Mutating a minibinder against a SLOG family protein

The target was a SLOG family protein from Ruminococcus, or possibly one domain of it.

Target sequence: MRIAIVGSRNLTVSMETLEKVLPWYTDEILSGGARGIDSCAKQYAKMKNMKYIEYLPEYEKYGRSAPLVRNIKLIVDSPMVYAFWDGKSRGTKYVISNCRKMGIPCKVFLLIDDDYTEVTPLD

Starting binder sequence: SEFRRRNVEALAKVAYEEAERNPKYRDLLEKYKELIERAERRGDEEAYEEYVIQFFAALMAAER

Co-folded model of the target and the binder:
């Protein structure tokens, strides 16, 4: 199964946490190619020998909107999204919000006291 | 694939709803609605997706 992993440049997630929370049948990872969570996703895909696809910002085409547009292209290509969020990042919030509006399955892991906890968007 | 087509159509719906909610987007909505509808009539899936993404990007740029 293909899974997009999103989160901010200033967050990290351990390989142990990714191994715990991702479905065992995951075989392809999509990311935005940035530092932070995206870098952790890349490391995990490499460690597990998974197919890995990067979506890079197109600044020439979209200017200052390029990172947000890149994230929209990423989630459009994804049957499932995993978001790692500190509760504050506006970029990650925007991805979560658009997944909800678009009906794209999105699991949200909120950073609480240095641990990620899955939250249920509608409850 | 099937989920991608569904997701692009969902993005189009989100973009239309945002643009219709605020009169300041009227010209932008008119422009992109024509482009998207033309791509649909031609069966040009690549153009359809590109115009939907461009429309959404333009709404984000105009939000402020």
């Amino acid at each position: 199964m293909r899974i997009a992993i999103v989160g901010s440049r200033n967050l990290t997630v351990s390989m142990e946490t990714l191994e715990k929370v991702l479905p065992w049948y995951t075989d392809e990872i999509l990311s935005g190619g940035a530092r932070g969570i995206d870098s952790c996703a890349k490391q995990y895909a490499k460690m597990k020998n998974m197919k890995y696809i990067e979506y890079l910002p197109e600044y020439e085409k979209y200017g200052r909107s390029a990172p947000l547009v890149r994230n929209i292209k990423l989630i459009v290509d994804s049957p499932m999204v995993y978001a790692f969020w500190d509760g504050k990042s506006r970029g990650t919030k925007y991805v979560i919000s658009n997944c909800r509006k678009m009906g794209i399955p999105c699991k949200v892991f909120l950073l609480i006291d240095d641990d990620y906890t899955e939250v249920t968007p509608l409850d | 694939s099937e989920f991608r087509r569904r997701n692009v159509e969902a993005l189009a719906k989100v973009a239309y709803e945002e643009a219709e909610r605020n009169p300041k987007y009227r010209d932008l909505l008119e422009k992109y609605k024509e482009l998207i509808e033309r791509a649909e009539r031609r069966g040009d899936e690549e153009a359809y997706e590109e115009y939907v993404i461009q429309f959404f990007a333009a709404l984000m740029a105009a939000e402020r």

All structures and effects on binding described here were predicted by computer, not measured in a laboratory.

The first trial changed Ile53 to Leu in helix 3 of the starting binder, which served as the initial template. Ile53 rested against the target's Lys73. The predicted effect was neutral, and the template was unchanged. Leucine kept that contact, although the binder's Glu50 lost a hydrogen bond to the target's Tyr62. The two hydrophobic side chains, equal in size, seemed to serve about equally well.

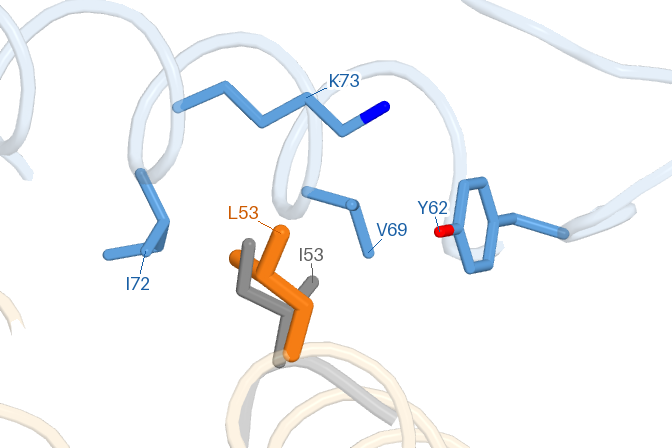
Ile53 to Leu, with the old side chain in gray, the new one in orange and the target's Tyr62, Val69, Ile72 and Lys73 in blue. Only one of the repeated predictions is pictured each time, with dashes for its possible hydrogen bonds; the discussion ignores those that don't recur across predictions.

The second trial changed Met60 to Gln, also in helix 3, where methionine lay against the target's Leu68, Val69 and Tyr94. The modelled interface improved, and this design became the template. Glutamine kept only the Leu68 contact but added a hydrogen bond to the target's Asn98. Elsewhere, the binder's Glu18 and Glu50 gained salt bridges to Lys101 and Lys73 respectively, and its Ile53 reached Ile72, while its Leu11 left Ile72 and its Phe56 left Tyr94. An amide on a flexible stem probably suited this partly polar site, though the surrounding adjustments may also have contributed.

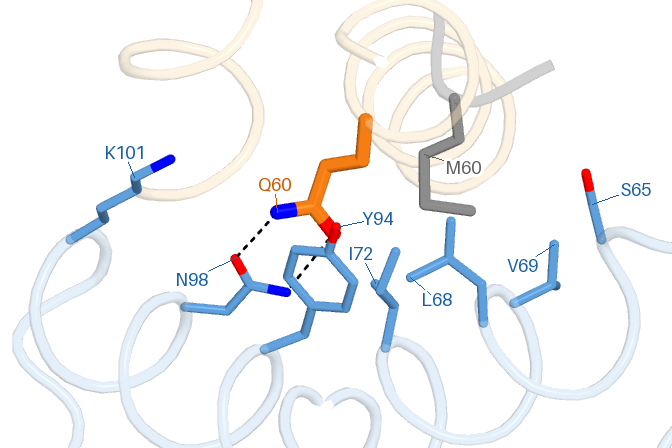
Met60 to Gln, shown with target residues including Leu68, Val69, Tyr94 and Asn98.

In the third trial, the binder's terminal Arg64, which had no stable contact with the target, was mutated to Gln. The calculation showed no preference, so arginine stayed. Glutamine only grazed the target's Tyr94, apparently too lightly to matter.

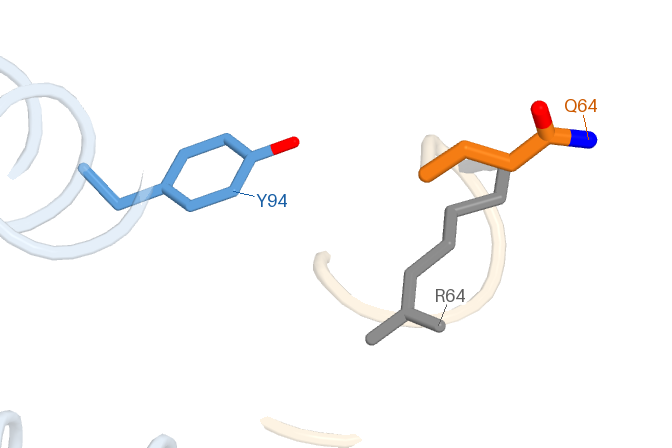
The binder's Arg64 to Gln, beside the target's Tyr94.

The fourth trial changed Ile53 to Glu. In the template, this isoleucine sat against the target's Ile72 and Lys73. The modelled interface deteriorated sharply, and the mutation was discarded. Glutamate formed a salt bridge with Lys73 but lost the contact with Ile72. The binder's Ala57 shifted from Leu68 to Val69, its Gln60 left Leu68, and its Glu18 lost the bridge to Lys101. The new charge pair probably could not repay the loss of hydrophobic packing and the cost of placing a carboxylate near nonpolar surface.

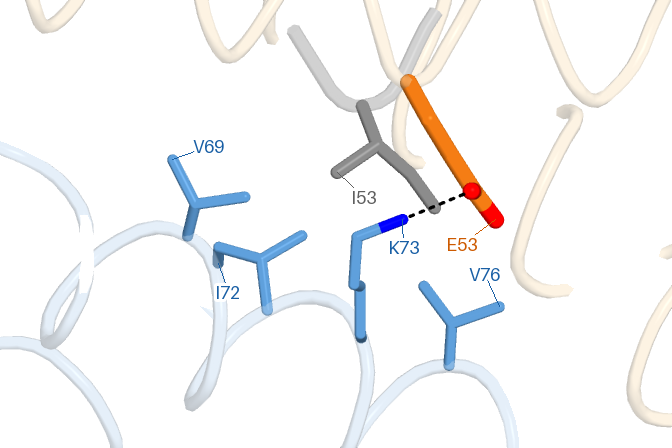
Ile53 to Glu, with the target's Val69, Ile72, Lys73 and Val76.

The fifth trial changed Glu63 to Gln in the binder's tail, where glutamate made no lasting contact with the target. By the model, binding was about as likely as before, and the template stood. Glutamine found no partner either, which suggested that the charge here mattered little.

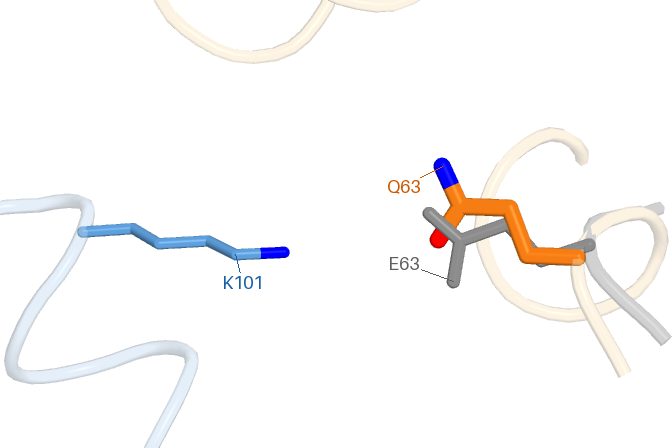
Glu63 to Gln, with the target's Lys101.

The sixth trial changed Asn7 to Ile in helix 1. The asparagine hydrogen-bonded to the target's backbone at Val76 and Ser78 and nestled against Val76 and Ile104. The predicted effect was strongly negative, and Asn7 was retained. The mutant could not be placed on the target with confidence, so no new contacts could be assigned. An isoleucine side chain cannot form hydrogen bonds, and losing those to the backbone likely removed an anchor that positioned the binder.

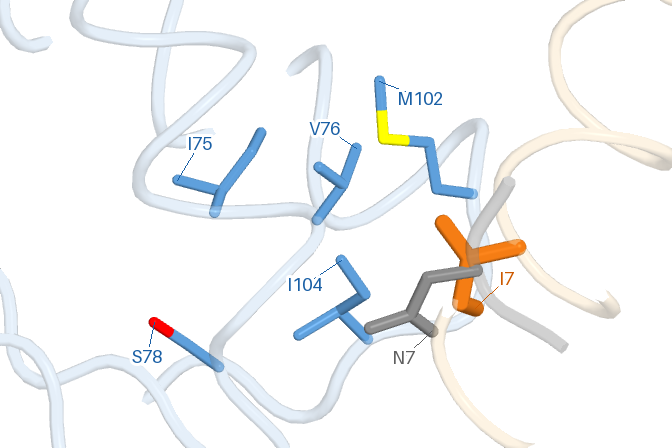
Asn7 to Ile, with the target's Ile75, Val76, Ser78, Met102 and Ile104.

The seventh trial changed Gln54 to Met in helix 3, where glutamine leaned on the target's Tyr62. The modelled interaction was essentially unchanged, and the mutation was not kept. Methionine leaned on the same tyrosine, suggesting that a long side chain could do so whether or not its tip was polar.

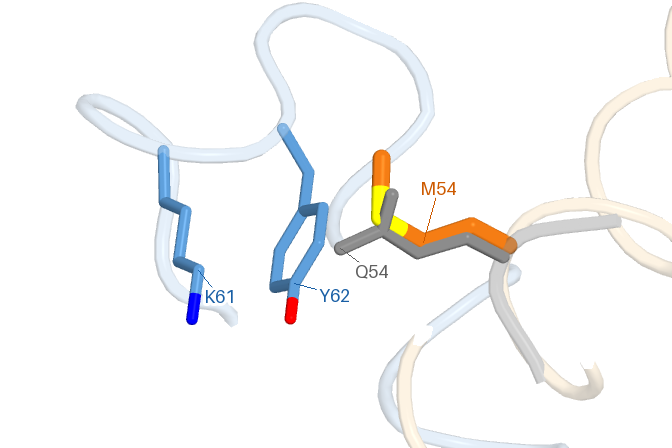
Gln54 to Met, near the target's Lys61 and Tyr62.

In the eighth trial, Glu18 of helix 1, which formed a salt bridge with the target's Lys101, was mutated to Leu. The calculation disfavored this design, and it was set aside. The binder adopted a different pose, in which leucine merely brushed the target's Val76. The lost charge pair had probably helped to hold helix 1 in register.

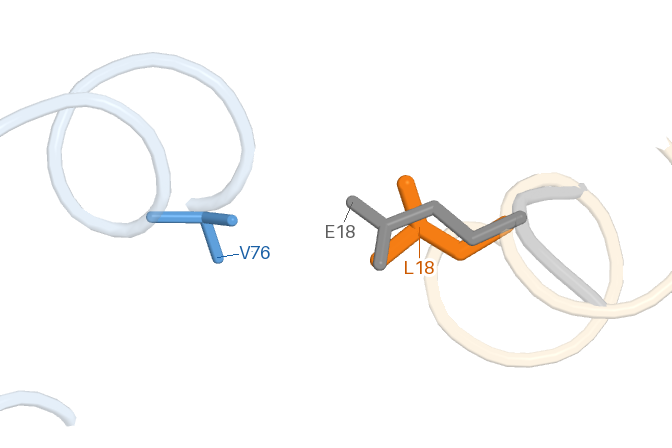
Glu18 to Leu, with the old binder overlaid on the new pose and the target's Val76 drawn.

The ninth trial changed Glu50 to Leu in helix 3. This glutamate formed salt bridges with the target's Lys61 and Lys73 and a hydrogen bond with its Tyr62. The mutant was much less likely to bind, by the model, so Glu50 remained. Leucine made only glancing contact with those residues. A site lined with positive charges and a hydroxyl group appeared to need a carboxylate, for which a hydrocarbon was a poor substitute.

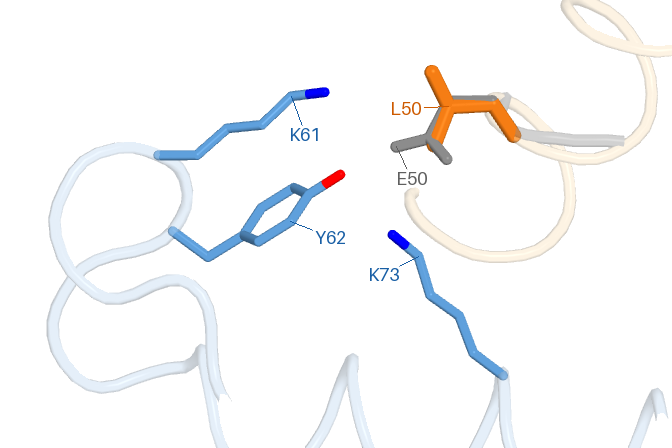
Glu50 to Leu, among the target's Lys61, Tyr62 and Lys73.

The tenth trial changed Ala61 to Arg in helix 3, where alanine lightly touched the target's Ser65 and Leu68. The predicted effect was negligible, and the template kept alanine. Arginine hydrogen-bonded to Ser65 but brought its positive charge close to the target's own Arg64. Attraction and repulsion may have cancelled, or this position may simply have counted for little.

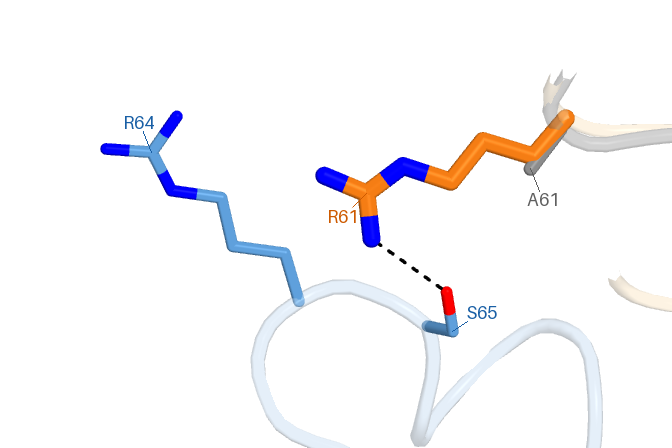
Ala61 to Arg, beside the target's Arg64 and Ser65.

The eleventh trial changed Phe3 to Ile near the start of helix 1. The aromatic ring lay across the target's Asp77, Ser78 and Pro79. The modelled interaction got stronger, and this design, which still carried Gln60, became the template. Isoleucine touched only Pro79, while the binder's Val8 gained a contact with the target's Val76. The smaller side chain may have let the helix settle more comfortably against the target, although the contacts alone did not establish this.

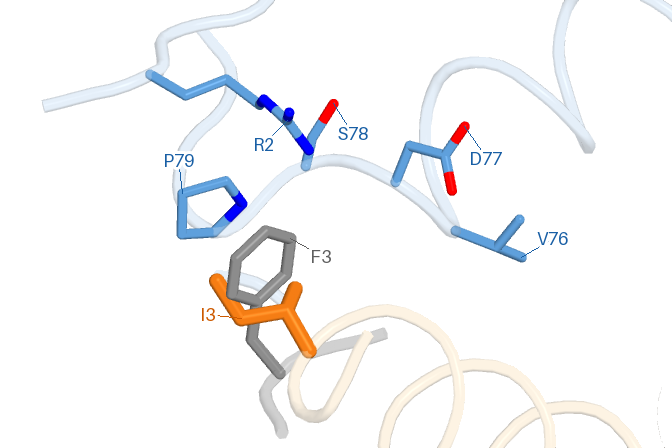
Phe3 to Ile, with target residues including Val76, Asp77, Ser78 and Pro79.

The twelfth trial repeated Gln54 to Met on the new template, in which glutamine still contacted the target's Tyr62. The calculation again favored neither residue, and glutamine stayed. Methionine preserved the contact as before, so the mutation in helix 1 had apparently not altered the tolerance of this site.

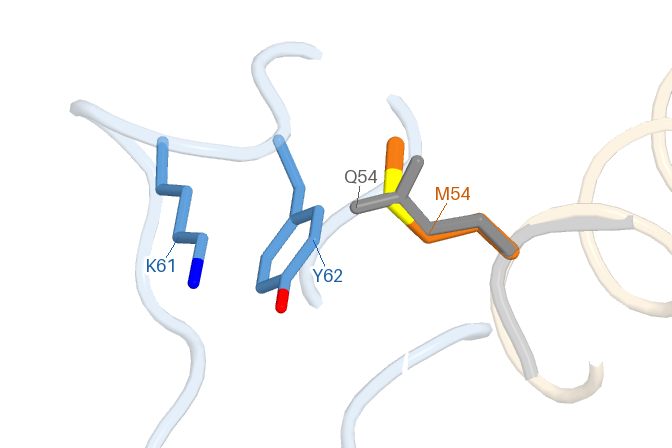
Gln54 to Met on the Ile3 template, near the target's Lys61 and Tyr62.

The thirteenth trial changed Ile53 to Ala, shortening the side chain that met the target's Ile72 and Lys73. The modelled interaction got weaker, and isoleucine was retained. Alanine scarcely reached Ile72 and no longer touched Lys73. Together with the leucine and glutamate mutations, this suggested that the position needed both bulk and hydrophobicity: leucine supplied both, alanine was too small, and glutamate was too polar.

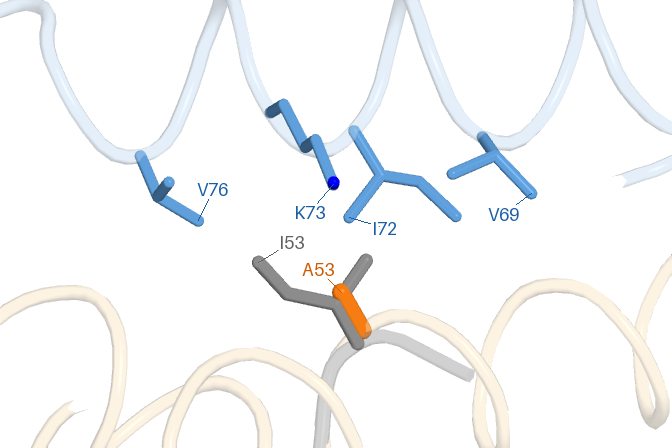
Ile53 to Ala, with the target's Val69, Ile72, Lys73 and Val76.

The fourteenth trial changed Ala61 to Leu, enlarging a residue that only skimmed the target's Ser65 and Leu68. The modelled interface neither improved nor deteriorated, and the mutation was dropped. Leucine made fuller contact with both residues, yet to no apparent benefit. Since alanine, arginine and leucine fared alike, this position probably contributed little.

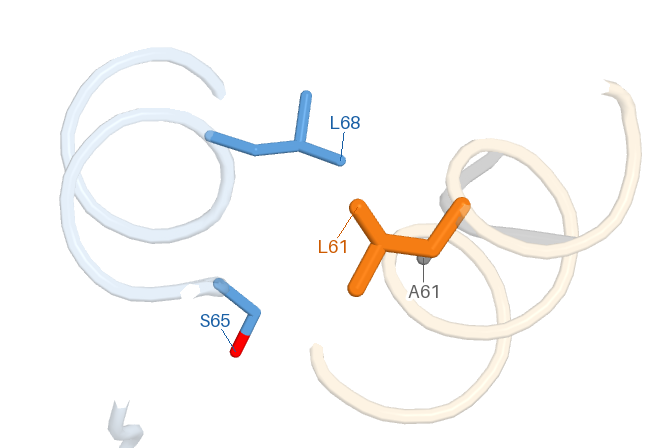
Ala61 to Leu, beside the target's Ser65 and Leu68.

In the fifteenth trial, Glu20 of helix 1, which had no steady partner on the target, was mutated to Arg. Predicted binding stayed about level, and the template was left alone. Arginine also made no stable contact, so the reversed charge was presumably too remote to matter.

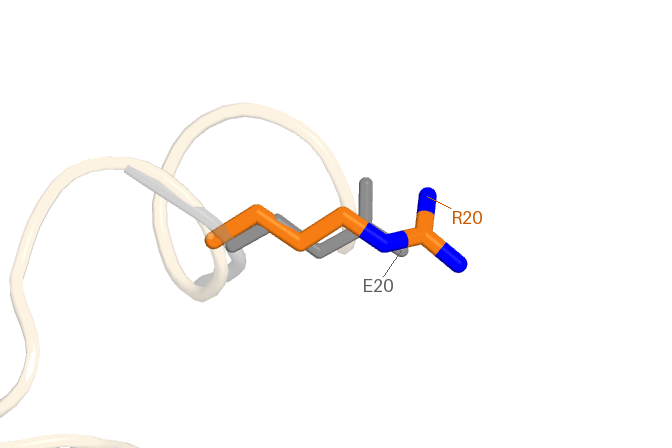
Glu20 to Arg, with no target residue near enough to draw.

The sixteenth trial changed Glu9 to Arg, at another helix 1 position without lasting target contact. The calculation was indifferent, and glutamate was kept. Arginine likewise stayed clear of the target, probably facing solvent, where either charge was acceptable.

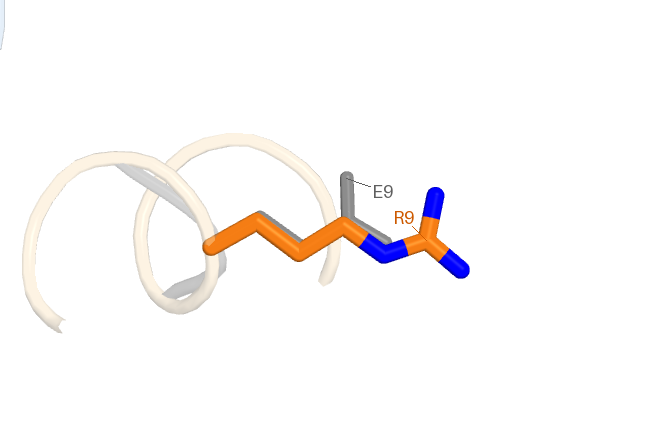
Glu9 to Arg, with no target residue close enough to be shown.

The best design was therefore the template from the eleventh trial, carrying Phe3 to Ile and Met60 to Gln. The calculation favored it strongly over the starting binder and predicted its interface with confidence.

Final binder sequence: SEIRRRNVEALAKVAYEEAERNPKYRDLLEKYKELIERAERRGDEEAYEEYVIQFFAALQAAER

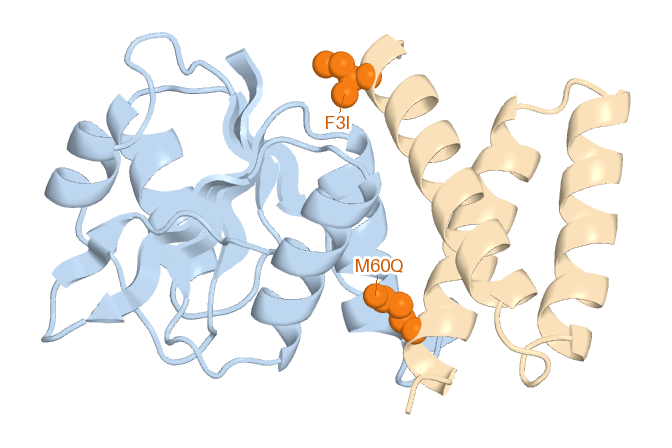
The final complex, with the target in pale blue, the binder in pale orange and the mutated side chains, Ile3 and Gln60, as orange spheres.

For this target, the predictions favored hydrophobic packing held in place by well-matched polar groups. On binder helix 1, they favored asparagine at position 7 to bond with the target backbone at Val76 and Ser78, glutamate at 18 to pair with Lys101, and isoleucine over phenylalanine at 3, against Pro79. On helix 3, they favored glutamate at 50 for the target's Lys61, Tyr62 and Lys73, a bulky aliphatic residue at 53 against Ile72 and Lys73, and glutamine over methionine at 60, between Leu68 and Asn98. The binder's Arg4 also paired with Asp77, and its Val8, Ala10, Leu11, Val14, Phe56 and Ala57 supplied further packing, but none of these was mutated.

The mutations to avoid, by the model, were those that put a hydrophobic residue in place of the polar group at binder position 7, 18 or 50, or that made position 53 small or acidic. Those tried at positions 9, 20, 54, 61, 63 and 64 made little predicted difference, even when they added contacts.